Student: What is the target, and where does the binder sit?

Tutor: It is galactose-3-O-sulfotransferase 2, an enzyme that adds sulfate to sugars. A 69-residue minibinder sits on a patch of its helices and loops. All structures and effects here are computed, and none rests on a binding measurement.

Student: The target sequence is: LQFREMLMLSPPKTDIVFLKVHKSASSTVMNILFRFGEMHNLTFAFPTGGGNQLFYPHHFLAKFVQGFSPRSPQQFNILCHHMRFLQPEVQKVVSSSAVYFSILRNPVQLMESSFVYYKGASAFSRVHSLEEFLSQPHHYYNPTKTDSHYARNLMTFDFGFNPNGEVSAERVQLMIKAIEASFDLVLITEYFDESMVLLKEMLCWDLDSVVFFPLNSRDSSTKSPLPDTIVEKIKDWNRLDWEIYTHFNRTFWERIDKDIGRERMRREVKALRERQAELARVCLQGMGSVAPKDIKDSSLQPLQHGSAKILGYNLKQGLNKEMEHMCRRLVTPELQYSRALYEKQFPQKPPPTHPPTPSQHGNAMRQRLAGTQN

The starting binder is: MDDDDDDSERLVKRLLKAAISGDFDDDDEDILSSFTEDQMEKFQFLLAAYKQFKSDGYSDDEFFEALSR

A model of the two together, with the target as the first chain:
């Protein structure tokens, strides 16, 4: 009790690294971080040029961050845009006291989601179903393709490790130790409400700082049930992800038992859900998410990709200005929110007086991101 | 034993020392950009091993002595 009371009295943590892992409900976490940073007037480590990712799939380099200077130490509060993790470069961008966290998803559901979302990836483009891919995965999978990671050990790849190669107990333990050395907390998508309670406790945030409406969720009509034989093939194919997930799923609950306790966690989750239900009544037309075709405000339309139908929200009519702003931020998709924050942080600056970053891959990645805007 | 393997381990060890000393310059970043997937993974494993070694109370010199074996 005394220790927990002291944590509630501690100032909120404002220096944060979130490794955004693919297909793990990361867009909802990103919205939470964007709202907190905006509320507290914090700075974000944006991709150069205001793009939506930090030159993924390249391992992260600090020079990928807009406004990074080697002569300006650790100048940003929050790094949360998509990257391929590399700790020595990340530590150049944020305070040495920054809290590092990530979130994992069950690799079975993650691969199903990746298949639907990344249908155009080289491994998936020649098959009509996930079952077809898994019948001969080595036939369709080419590890030399730059997009191959969408089809194998995607979370392992995002953490910065090799998604290929021998799966030995020793290698798995080294990967787990490396993740534990870099990350203060690893959350679990399947226990998202519990994850948000645990996160707010570690960050010394209040409950209202972690309220959310689910973002980037697929319409359930686009989800496929998976037979047990396919489930086992997914685990075998994604063995590194499975071993990592199993470990951190277990340590997630051990952390809850140690830091919060199951009874208190249950009460906090109930409080979170009640607060979110209240916000839905205030903010949302129809109290829930809607299909893309039913979204009335085009500025709230989430990015649609692959065969997935990504749900969004409609706001109630007649909200006053203050209420409309709050409600809008709760439902604003990642791309729109990131752009709004980028423009606030870097308003109308003249072009740099020196040539652009000399890396050719950096320029090419930025142009590809910008090309989708036209 | 392949001479390329020895050079690879030397580059990983060099970058490890740079990361540990807290200063990673432009030359270190260039080397890092040329790393294979296996080199990057080994580098990250060694960084984690270093952190564990320090938390167990050993010196930097003791870590590098152990690594030389």

What do the binder substitutions I20V, S55G and R69Q do?

Tutor: They are predicted to be tolerated, with no real gain. None of these positions touches the target steadily, before or after, so the starting binder remains the working design.

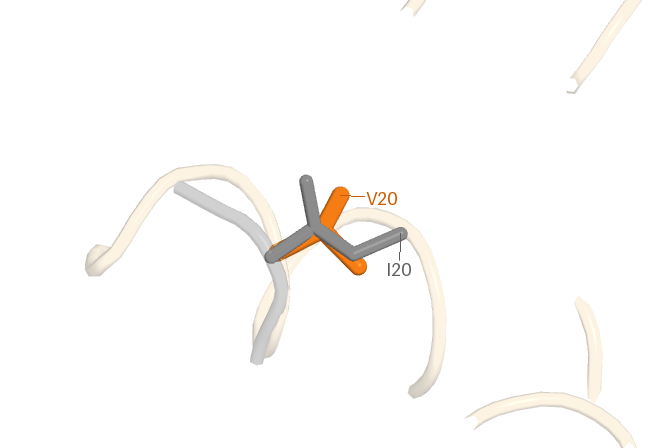
Binder substitution I20V, with the old side chain gray and the new one orange; target residues, blue in these close-ups, are too distant to appear. Throughout, dashed lines are the polar contacts of just the one model drawn; some don't hold up in repeat predictions, and the text doesn't count them.

Student: What about A19M, E41Y and A48M?

Tutor: This mutant scores far below the working design and has no reliable docked arrangement. In the working design, E41, on binder helix 3, lies against target F161, hydrogen-bonds to the N162 backbone and forms a salt bridge with R171. Tyrosine lacks that charge, and the methionines may crowd target P88 and A178, where the alanines fit.

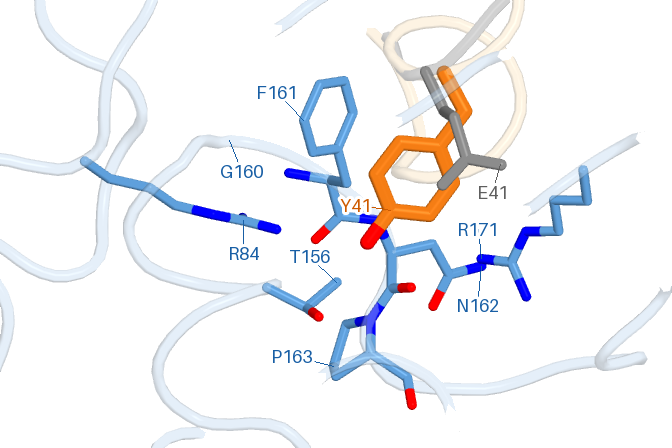
E41Y overlaid on the earlier pose, near target F161, N162 and R171.

Student: And E29S, D38S and E41K?

Tutor: They are predicted to destabilize the complex greatly, leaving its geometry uncertain. The binder gives up the acids that salt-bridge to target K92, hydrogen-bond to N162 and pair with R171. Lysine might also repel R171.

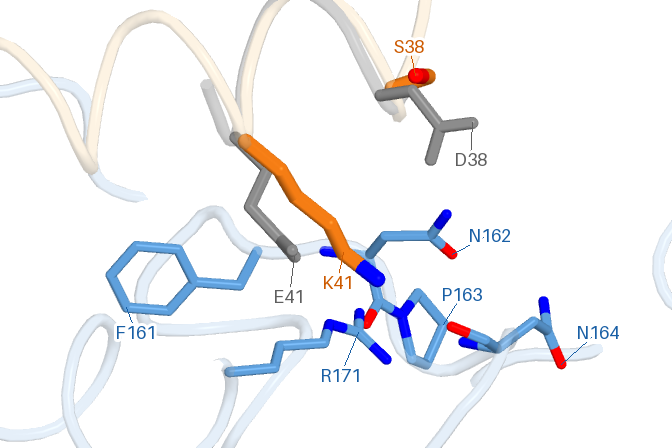
E41K and D38S overlaid on the earlier pose, near target F161, N162 and R171.

Student: How do S33V, Q44I and L47H fare?

Tutor: They are predicted to strengthen binding, and this mutant becomes the working design. On helix 3, I44 loses glutamine's hydrogen bond to the target G160 backbone but nestles against L86, G160 and F161, a largely nonpolar patch that plausibly suits it. H47 keeps leucine's contact with target P88 and adds Q87, while V33 grazes L61. Binder E29 gains a salt bridge to target K63, and A19 loosens from P88. No single substitution can take the credit.

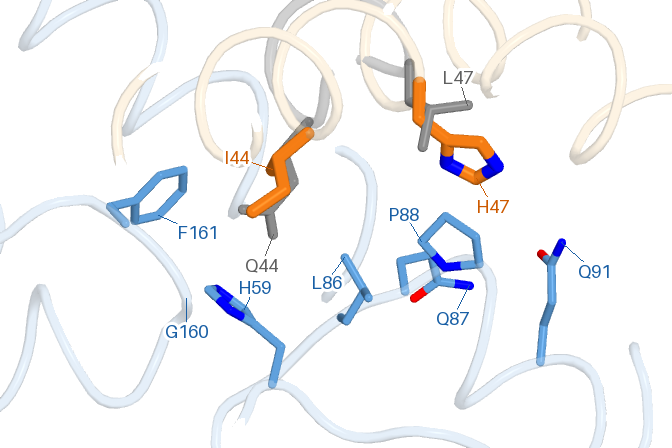
Q44I and L47H with target L86, Q87, P88, G160 and F161.

Student: What happens with A19V, L32Y and H47Y?

Tutor: The predicted effect is neutral, so the working design stays. V19 rests more firmly on target P88, and Y47 trades contact with Q87 for a hydrogen bond to Q91. However, position 32 moves from target L86 to L61, and binder I44 also leaves L86. Gains and losses may cancel.

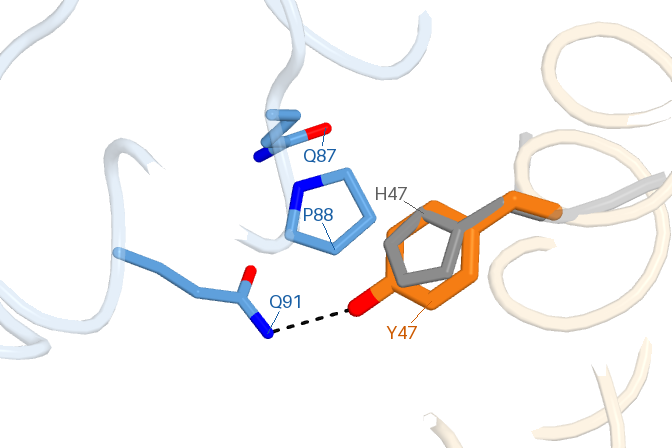
H47Y with target Q87, P88 and Q91.

Student: What about A19Y, E29M and L32F?

Tutor: These are expected to help, and they are carried into the working design. On helix 1, alanine only brushed target P88, whereas Y19 lies against it and hydrogen-bonds to its backbone and to E89. On helix 2, M29 swaps the salt bridge with target K63 for nonpolar contact with L61, and F32 stays on L86. Binder F43 loses contact with L86 and P88. Tyrosine's reach is an appealing explanation, but it is not tested alone.

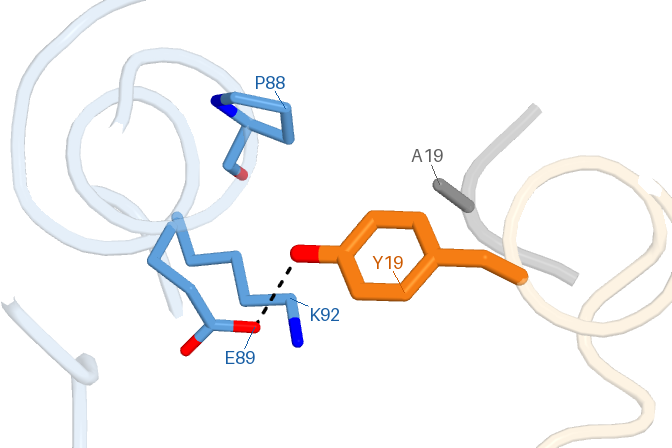
A19Y with target P88, E89 and K92.

Student: And F32L, V33I and F45S?

Tutor: They are predicted to be very damaging. Binder F45, on helix 3, covers target F161, L174 and M175, while small, polar serine scarcely reaches L174. L32 has only a light touch on target L86, I33 settles against L61, and the binder shifts. Uncovering the hydrophobic patch is a likely cause.

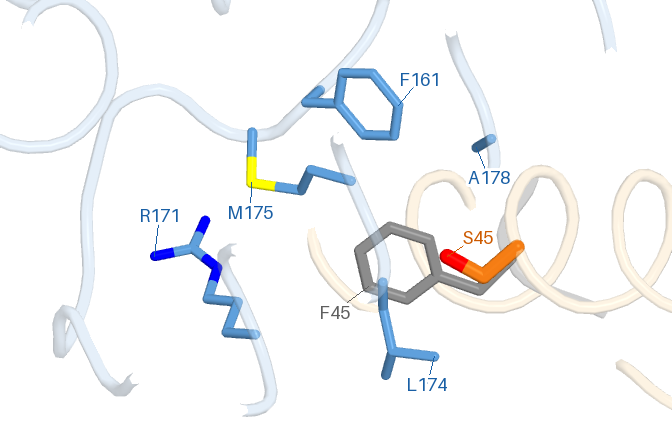
F45S with target F161, L174 and M175.

Student: How does the mutant with D30S, E41V and A48S do?

Tutor: It scores far below the working design, with no dependable placement. Binder D30 had no lasting contact to lose. Valine cannot reproduce the polar bonds to target N162 and R171, and serine puts a hydroxyl by nonpolar A178, so either could contribute.

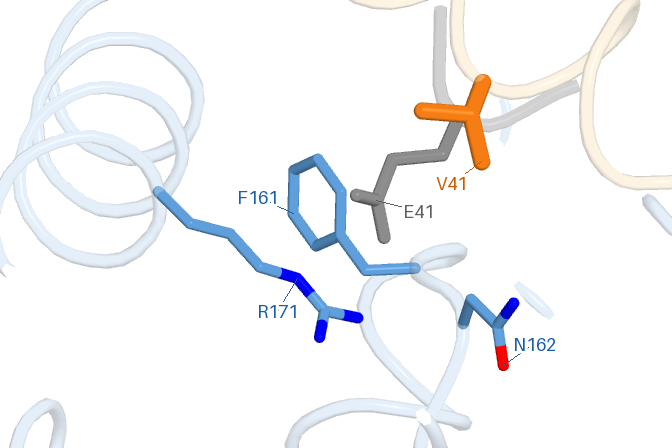
E41V with target F161, N162 and R171.

Student: What do L16M, Y19V and F45L do?

Tutor: They are expected to hurt. Position 16 stays off the interface. V19 loses both of tyrosine's hydrogen bonds and only skims target P88, while L45 keeps F161 and L174 but misses M175. Binder F43 regains target L86 and P88, apparently without making up for the smaller side chains.

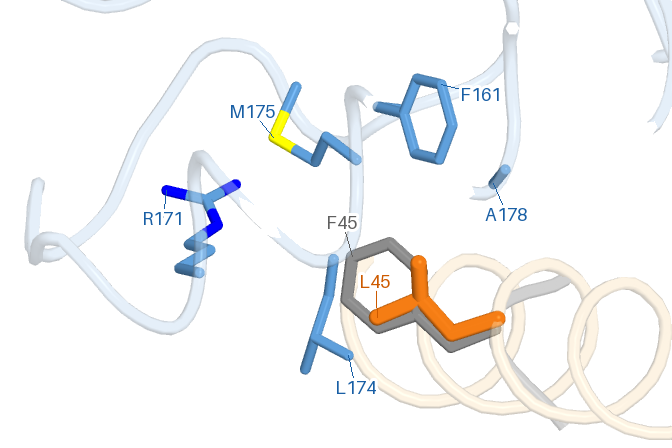
F45L with target F161, L174 and M175.

Student: What about E37D, E41I and K51R?

Tutor: A large destabilization is predicted, and the binder's position cannot be trusted. Isoleucine removes the acid facing target R171. The other substitutions keep their charge but change shape, which might disturb the salt bridge from binder E37 to target R84, or the hydrogen bond from binder K51 to the target A181 backbone.

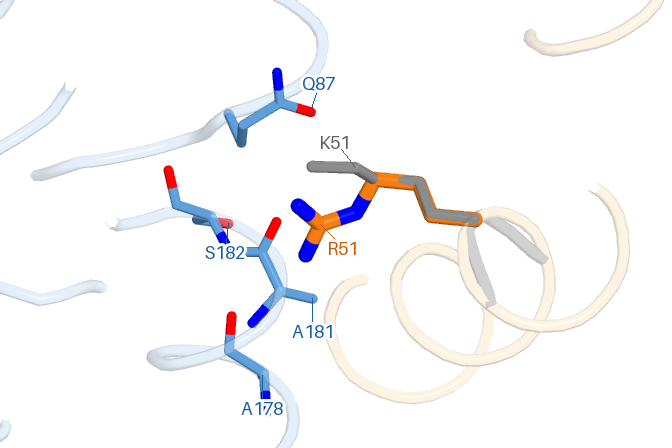
K51R overlaid on the earlier pose, near target Q87, A181 and S182.

Student: And Y19F, D38N and H47V?

Tutor: They are predicted to weaken binding. N38 still hydrogen-bonds to target N162, and V47 still meets P88. F19 touches target P88 and Q91 but, lacking a hydroxyl, loses the hydrogen bonds to P88 and E89. That is the clearest loss, though the missing charge at 38 could matter too.

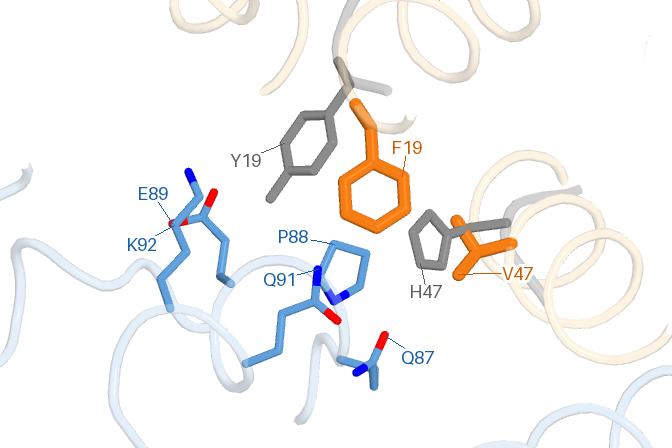
Y19F and H47V with target P88, E89 and Q91.

Student: How do E41H, I44F and F45A fare?

Tutor: They are expected to hurt badly, and no convincing complex emerges. Histidine cannot supply a negative charge for target R171, phenylalanine may be too bulky beside L86 and G160, and alanine is too short to span F161, L174 and M175.

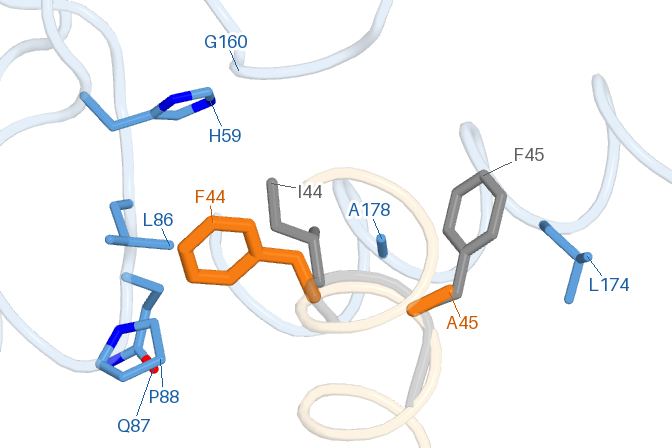
I44F and F45A overlaid on the earlier pose, near target L86, G160 and L174.

Student: What happens with F32Y, F45L and H47D?

Tutor: This mutant scores below the working design. Y32 touches target L61 as well as L86, and D47 stays on P88, though it places a charge by a nonpolar ring. L45 again misses target M175, which suggests that phenylalanine's size matters. Binder Y19 and K51 gain hydrogen bonds to target K92 and Q87, but K51 loses the one to A181.

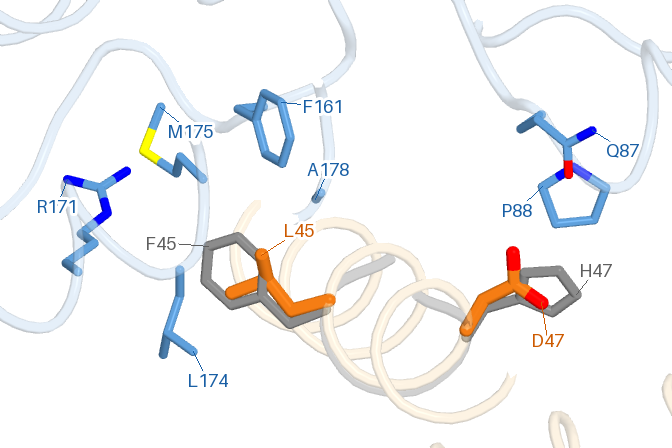
F45L and H47D with target P88, F161, L174 and M175.

Student: And Y19F, M29L and E37H?

Tutor: The combination is predicted to be damaging. F19 touches target P88 and K92, again without hydrogen bonds, and L29 has a weaker hold on L61 than methionine. H37 adds contact with target F157 but replaces the R84 salt bridge with a hydrogen bond. Each loss may play a part.

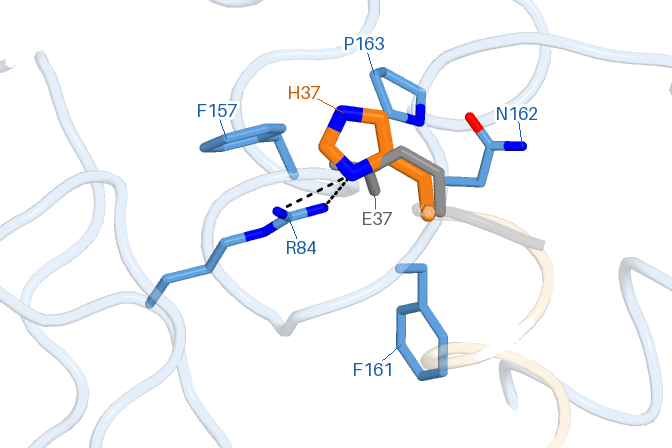
E37H with target R84, F157 and N162.

Student: Which design comes out best overall?

Tutor: The working design carrying A19Y, E29M, L32F, S33V, Q44I and L47H. It scores above the start, and its interface is predicted with confidence.

Its sequence is: MDDDDDDSERLVKRLLKAYISGDFDDDDMDIFVSFTEDQMEKFIFLHAAYKQFKSDGYSDDEFFEALSR

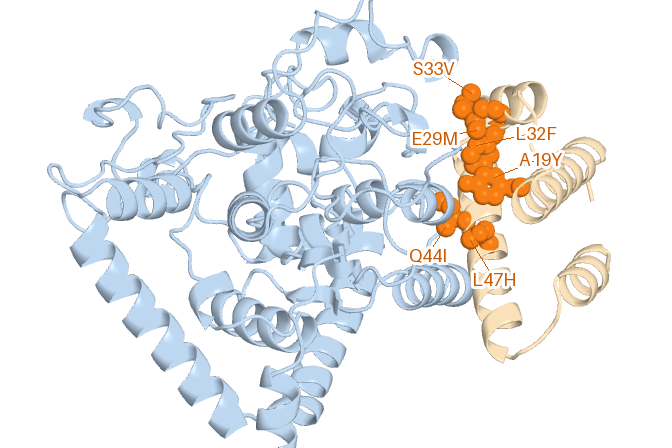
The final complex, with the target pale blue, the binder pale orange and side chains that differ from the start as orange spheres.

Student: So what does this target want from a binder?

Tutor: The predictions favor a helix 3 that combines nonpolar packing with well-placed acids. Binder M40 and I44 cover target L86, F45 spans F161, L174 and M175, and small A48 sits against A178. Binder E37 and E41 pair with target R84 and R171, D38 bonds to N162, and K51 reaches the A181 backbone. From the other helices, they favor tyrosine at 19, whose ring and hydroxyl suit target P88 and E89, and nonpolar M29 and F32 on L61 and L86. Position 47 meets target P88 with varied side chains.

The predictions argue against shrinking F45, removing the hydroxyl of Y19 and, above all, replacing E41, since every mutant lacking it loses a reliable pose. Each of these preferences is an inference from substitutions made in groups.